Scientist: The target is the CRISPR locus-related DNA-binding protein from Halobacteria: MARMTTFIATIGFDSTRVTRPVLTYGLEEGDEIVLVQPADDGENDRSNEAREDVRRMVTELQPNVTVDSVALDPEKFYEGIRQSIDRIKSESDDVVLVLGGGARDIYLPVSFSAFLARDEIHTVLQFSDITGSVSEIQIPNFVDPLGDSVVETLEAIVDADEETSLTFISNTLDVAKSTVARHVSELEERGFVRSEKHGKSKMVYPTEEGRLAIDINVF

The starting minibinder is: SDKNRAIATMIYGAMLYLNAGNDDEDEDDDDGGKTAADRILIRMLEQHRPHANPKARELIDRLIRRLQ

Here is the predicted structure of the unmutated complex.
Amino acid sequence: MARMTTFIATIGFDSTRVTRPVLTYGLEEGDEIVLVQPADDGENDRSNEAREDVRRMVTELQPNVTVDSVALDPEKFYEGIRQSIDRIKSESDDVVLVLGGGARDIYLPVSFSAFLARDEIHTVLQFSDITGSVSEIQIPNFVDPLGDSVVETLEAIVDADEETSLTFISNTLDVAKSTVARHVSELEERGFVRSEKHGKSKMVYPTEEGRLAIDINVF
Amino acid sequence: SDKNRAIATMIYGAMLYLNAGNDDEDEDDDDGGKTAADRILIRMLEQHRPHANPKARELIDRLIRRLQ
Repeated sequence: MARMTTFIATIGFDSTRVTRPVLTYGLEEGDEIVLVQPADDGENDRSNEAREDVRRMVTELQPNVTVDSVALDPEKFYEGIRQSIDRIKSESDDVVLVLGGGARDIYLPVSFSAFLARDEIHTVLQFSDITGSVSEIQIPNFVDPLGDSVVETLEAIVDADEETSLTFISNTLDVAKSTVARHVSELEERGFVRSEKHGKSKMVYPTEEGRLAIDINVF
Repeated sequence: SDKNRAIATMIYGAMLYLNAGNDDEDEDDDDGGKTAADRILIRMLEQHRPHANPKARELIDRLIRRLQ
């Protein structure tokens, strides 16, 4: 039986920035949708219509899904972050954060709450205005330290061209291949590299997050 | 270092923010097109810029230009 999900979604004038990610992920009976909106957005117009569109979709697809709202004051950036974290932590079910909708003044504090409450969030989905598509985002863990030898492995992966092998990295660093494999597992869990099997070889390449971490000397 | 981790978080957060677009673009606004969130993010980037290494400063400067 699938676990219940609470979707926490920023919303503005375009309901599809909420409904498309939710439907792509999968909306099930007993789920909850929490719409994050500006506190002063109660009058008329496109904002009310967008929220009603979400409620209409829910009613037609899954009558046992609830829709709730959180109102953030756009003038109180840090309070918006706190309110978002509090809502995320209050949920006992899996939290899916849906970003890409809503005014910038709502999006920014909610997006920062994703970094601060990373461990409490199951999945982050983003609607990209550039591509018009929904993607899953892995929030990188810049906060926890990495061991020096793990950082050296990441540096070697970033310095290699696009794709490299564990064997190449092992030879480059003069470190056992099993040690490189352990480092790669940790780096992948942190969101700094990806690995793929190509036949019997495991190939590795950095994520943009991994490149950033090296470029700015995070560790 | 803790400063570099905070800088990385802000840079990545700013990149996500800029990639998301603006869900309220369809309404005209005479405030010069800049939101309170834009101003806050620029201020945070500027406050950390003196502590950033050269590559991070380059990224910060690029992000500030895109936010303006």

All structures and binding effects here are predicted by computation, not measured.

What does A8V do in the binder's first helix?

Colleague: It ranks worse than the start. Alanine rests against target F142 and I216. Valine also reaches L212 and V218, but binder R5 loses target F142, so the branched side chain may crowd its neighbours.

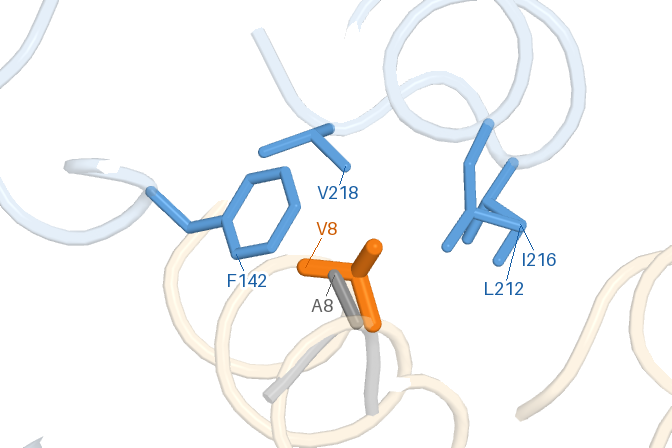
A8V beside target F142, L212, I216 and V218, with the old side chain gray, the new one orange and target residues blue. The close-ups each come from a single predicted structure, whose polar contacts are dashed; the description keeps to bonds found in a majority of the models.

Scientist: What about A20M/D38E?

Colleague: Computed binding goes down. In the binder's loop, methionine extends alanine's contact with target Y107 to L99, G100 and Q126. In the second helix, glutamate turns a faint contact with target R104 into a salt bridge. However, binder A8 loses target I216 and binder M44 loses target F77, which may offset those gains.

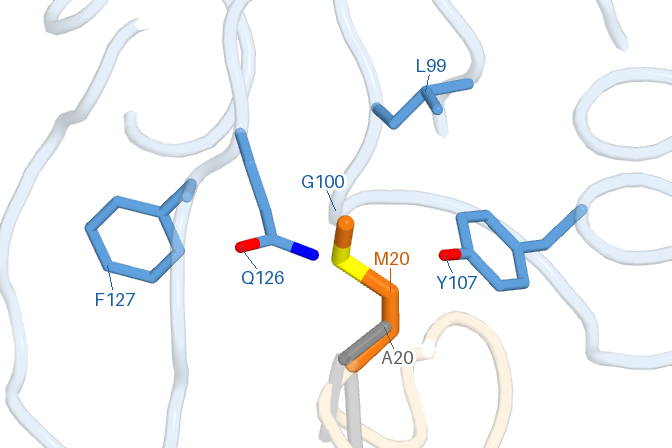
A20M with target L99, G100, Y107, Q126 and F127.

Scientist: And D26N/A37V?

Colleague: That variant ranks far worse, and its placement on the target becomes uncertain. Binder D26, in the loop, had no lasting contact. Binder A37, in the second helix, sat against target R104, D105 and L108, with a backbone hydrogen bond to D105. Valine may not fit there, though the changes aren't separated.

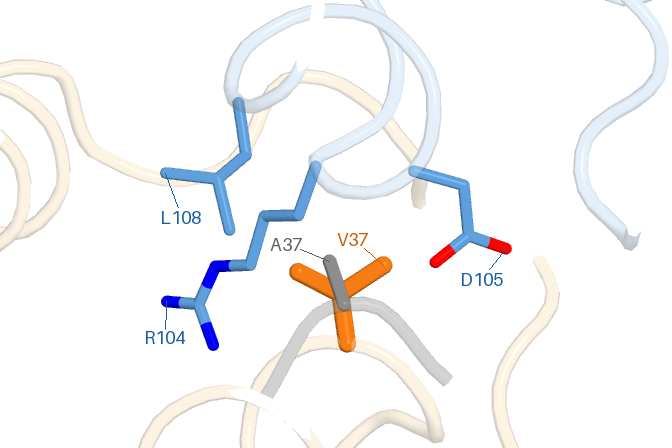
A37V with target R104, D105 and L108.

Scientist: How does I11R fare?

Colleague: It is predicted to weaken binding greatly, and no reliable bound arrangement emerges. This first-helix isoleucine lay against target L212. Arginine probably puts a charge where a hydrophobic partner is needed.

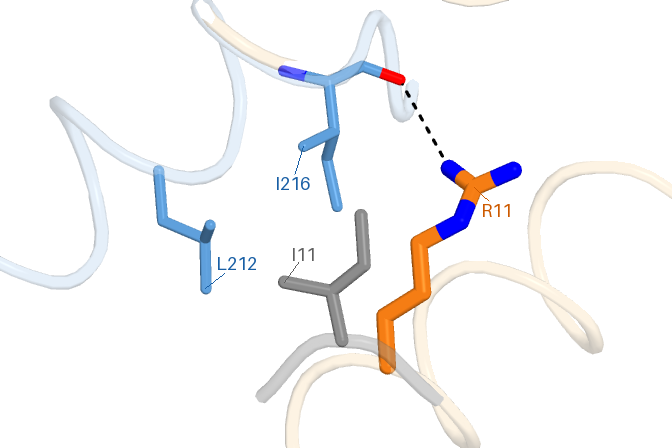
I11R with target L212 and I216.

Scientist: What happens with D24G in the loop?

Colleague: It ranks better and becomes the incumbent. Aspartate only grazed target F13 and A103, and glycine is similarly peripheral. Next door, though, binder D23 gains a backbone-to-backbone hydrogen bond with target G102. Glycine's flexibility plausibly lets that neighbour settle in.

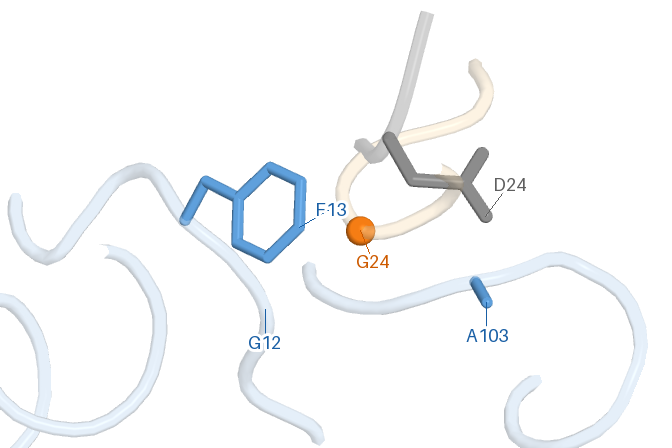
D24G with target G12, F13 and A103.

Scientist: And Y12F/E25N on that design?

Colleague: Computed binding is about the same, so the incumbent stays. In the first helix, phenylalanine keeps tyrosine's contacts with target F115, P140 and E209 but loses the hydrogen bond to E209. In the loop, asparagine removes a negative charge near target D105. Both effects could be small, or they could cancel.

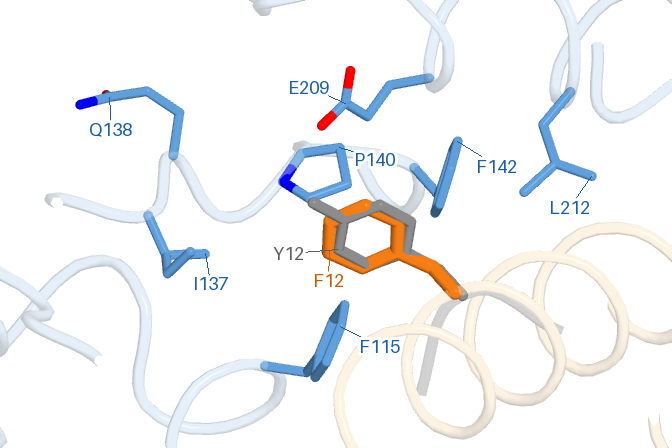
Y12F with target F115, I137, Q138, P140, F142, E209 and L212.

Scientist: What does A20M/L59F give?

Colleague: It is expected to be a much weaker binder. Methionine adds target L99 and a backbone hydrogen bond to Y107, while phenylalanine in the third helix makes firmer contact with target L212. Yet binder A8 loses target I216, binder M10 loses target F112, and binder N53 loses its hydrogen bond to target D215. The extra bulk may shift the helices. Both A20M variants fall behind, but neither isolates it.

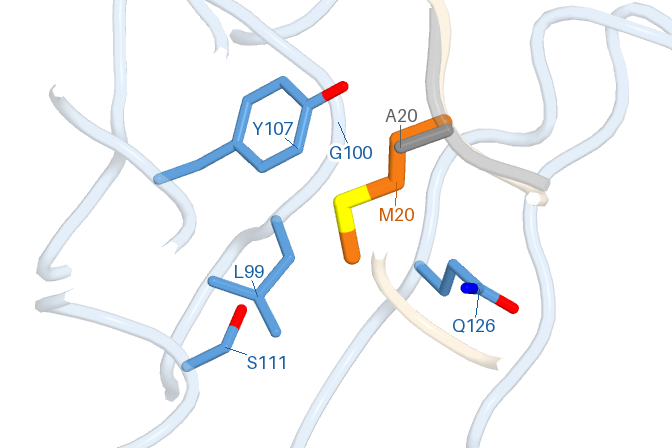
A20M with target L99, G100, Y107, S111 and Q126.

Scientist: How about T9A/D23K?

Colleague: Computed binding drops sharply. Alanine in the first helix loosens threonine's contact with target F115. Binder D23 had hydrogen bonded to the backbone of target G12, F13, D14 and G102, close to R17, whereas lysine merely brushes target R104. A carboxylate suits backbone NH groups and a nearby arginine, so reversing its charge is a likely cause, although T9A may contribute.

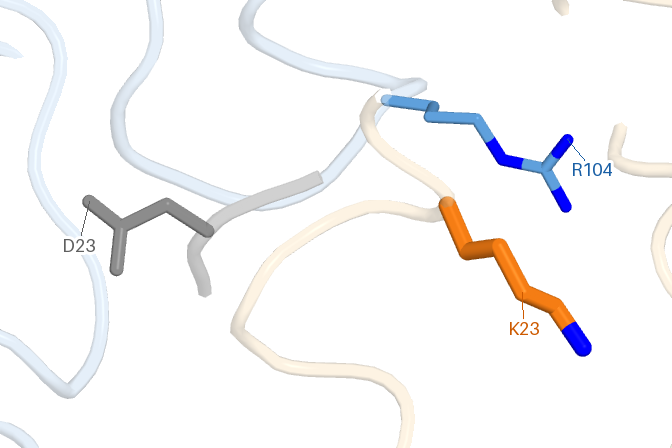
D23K with target R104, the old binder overlaid on the new pose.

Scientist: Y17W keeps an aromatic ring in the first helix. What is the result?

Colleague: It ranks far worse. Tryptophan meets the same target residues as tyrosine, R104, Y107 and L108, but binder A37 loses target R104. The larger ring may crowd this patch, though the contacts hardly explain so large a drop.

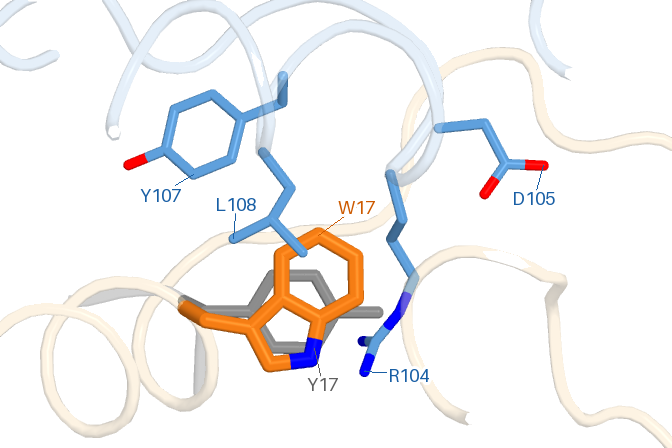
Y17W with target R104, D105, Y107 and L108.

Scientist: And T9I/L16M, in the same helix?

Colleague: The pair is predicted to boost binding and is carried forward with D24G. Isoleucine keeps threonine's contact with target F115 and adds F142. Methionine keeps leucine's contact with F115 and adds I139. Both plausibly cover this hydrophobic surface better, but their shares can't be separated.

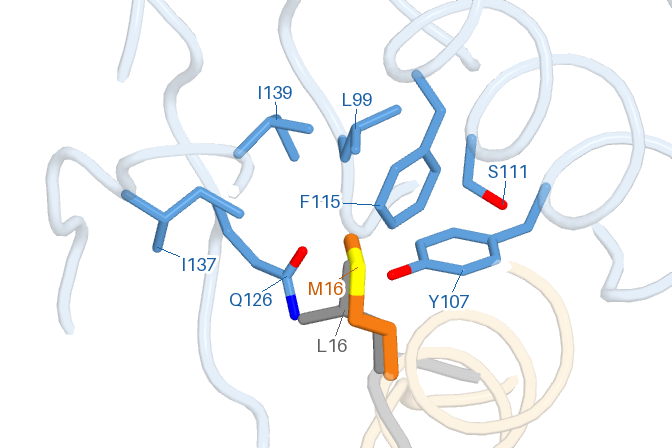
L16M with target L99, Y107, S111, F115, Q126, I137 and I139.

Scientist: What comes of G13V/G21P?

Colleague: Computed binding goes up, making this the incumbent. Both glycines had only faint contacts. Valine in the first helix now sits against target S111, F112 and F115, and proline in the loop against target R17, G101, F127 and D129. Binder Y17 and E25 gain hydrogen bonds with target R104, although binder M16 loosens from target F115 and I139. Valine probably fills a gap, and proline may steady the loop.

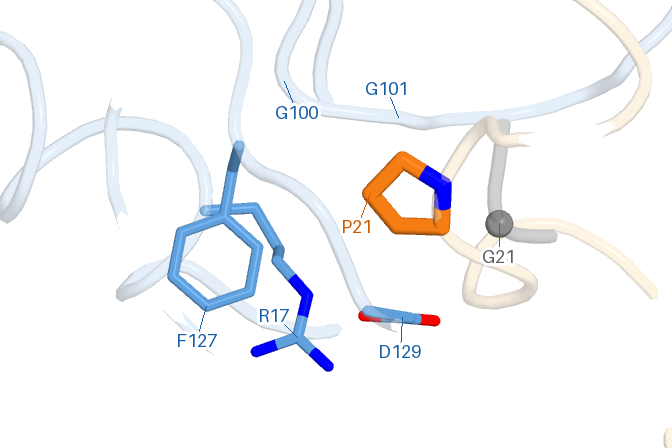
G21P with target R17, G100, G101, F127 and D129.

Scientist: What about D23N/A37K?

Colleague: It is predicted to diminish binding severely. Asparagine touches target R17 but loses aspartate's hydrogen bonds to the backbone of F13, D14 and G102. Lysine keeps target R104 but loses alanine's hold on D105 and L108. Either change could be responsible, since the first site seems to suit a carboxylate and the second a small side chain.

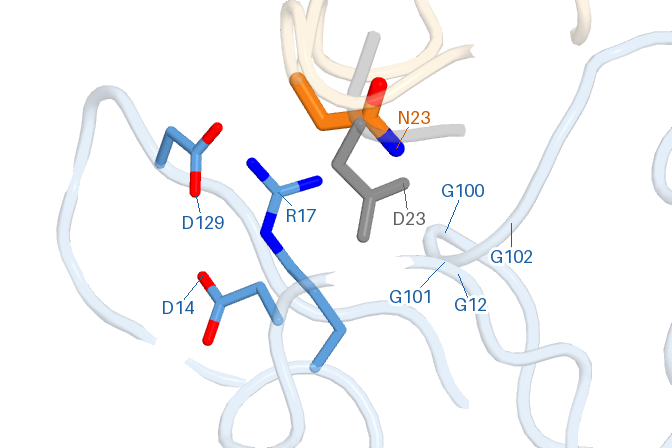
D23N with target G12, D14, R17, G100, G101, G102 and D129.

Scientist: How does E25P do in the loop?

Colleague: It ranks about level, so the incumbent stays. Glutamate's hydrogen bond to the backbone of target R104 gives way to proline resting against target F13 and A103. That looks like an even trade.

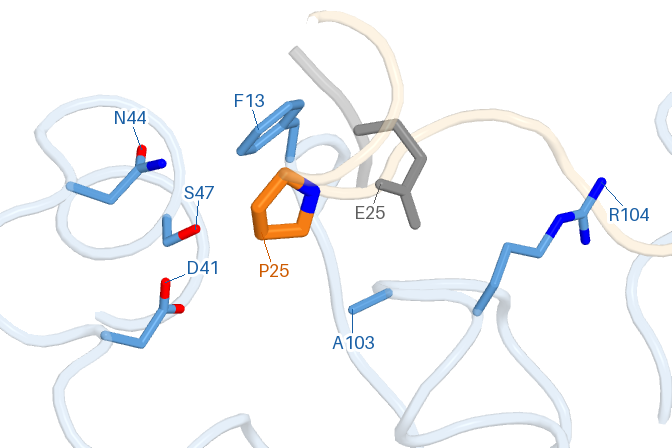
E25P with target F13, D41, N44, S47, A103 and R104.

Scientist: And A36L, at the start of the second helix?

Colleague: Computed binding is essentially unchanged, and it isn't kept. Alanine skimmed target D105, while leucine reaches target E75. A charged partner probably offers leucine little.

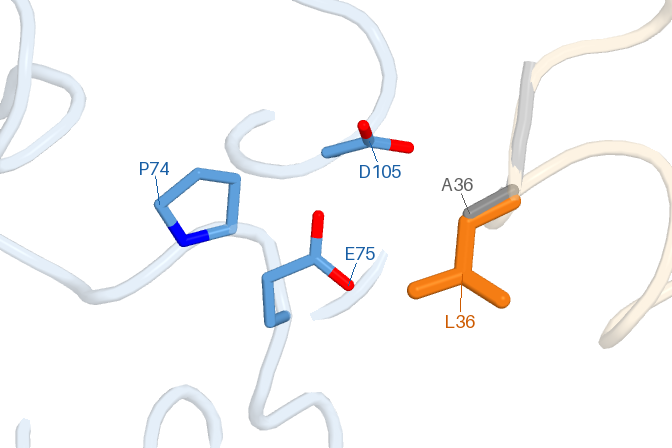
A36L with target P74, E75 and D105.

Scientist: What does M16P do?

Colleague: It is expected to be a weaker binder. Methionine lay loosely near target L99, Y107, S111, F115, Q126 and I139, and proline stays near only Q126. Binder Y12 and Y17 lose their hydrogen bonds to target E209 and R104, respectively. Proline lacks a backbone NH and probably distorts the first helix.

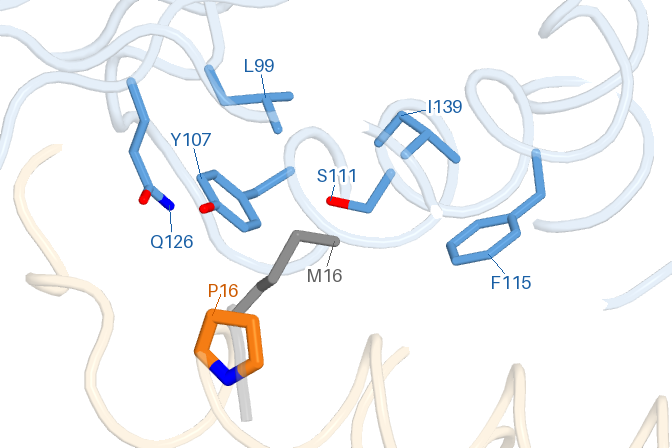
M16P with target L99, Y107, S111, F115, Q126 and I139.

Scientist: What about K3V/E25P?

Colleague: It ranks much the same as the incumbent, which stays. Neither lysine nor valine at this early helix position holds a contact with the target, and proline again swaps target R104 for F13 and A103.

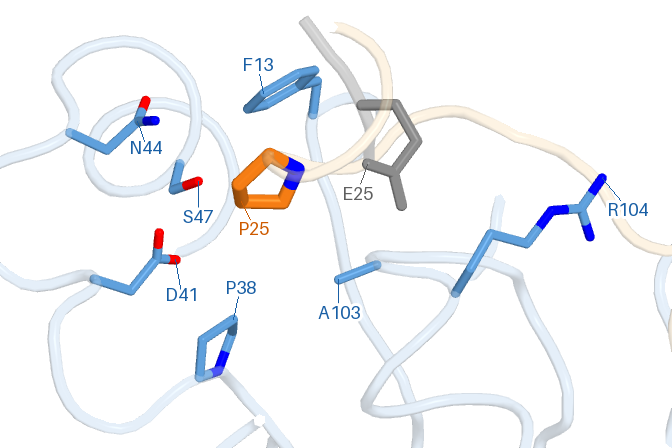
E25P with target F13, P38, D41, N44, S47, A103 and R104.

Scientist: And E25P/A36L together?

Colleague: Again, computed binding hardly moves. Proline trades target R104 for F13 and A103, and leucine reaches target E75, as each does alone. Binder N22 gains target R104, while binder M44 loses target Y78. The pair isn't kept.

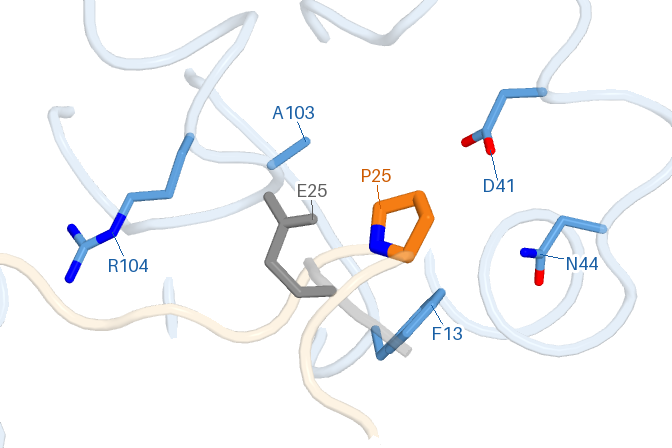
E25P with target F13, D41, N44, A103 and R104.

Scientist: Which design is best overall?

Colleague: The one carrying T9I/G13V/L16M/G21P/D24G. It ranks far better than the start, and its interface is confidently predicted.

Its sequence is: SDKNRAIAIMIYVAMMYLNAPNDGEDEDDDDGGKTAADRILIRMLEQHRPHANPKARELIDRLIRRLQ

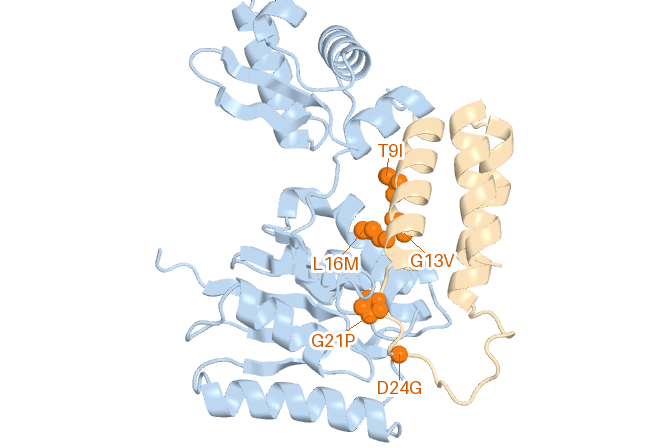
The final complex, with the target pale blue, the binder pale orange and side chains that differ from the start as orange spheres.

Scientist: So what does this target want from a binder?

Colleague: The predictions favor a closely fitted hydrophobic first helix. Binder I9, M10, Y12 and V13 cover the target patch of F112, F115 and F142, while binder I11 meets target L212. Binder 8 does better as alanine than valine, and 17 as tyrosine than tryptophan.

In the loop, they favor aspartate at binder 23 to bond with the backbone of target F13, D14 and G102, with glycine at 24. Proline at 21 also looks suitable, though it arrives together with V13. In the second helix, binder 37 appears to need a small side chain against target R104, D105 and L108, with binder I40, L41 and M44 supplying hydrophobic contacts to target F77, L108 and F112.

Binder 3, 25 and 36 tolerate the changes tried. The predictions argue against arginine at 11, proline at 16 and, less certainly because other changes accompany them, replacing D23 or enlarging 20, 37 or 59. Added contacts at one position often come with losses elsewhere, so the favored side chains are those that fit while leaving their neighbours' contacts largely in place.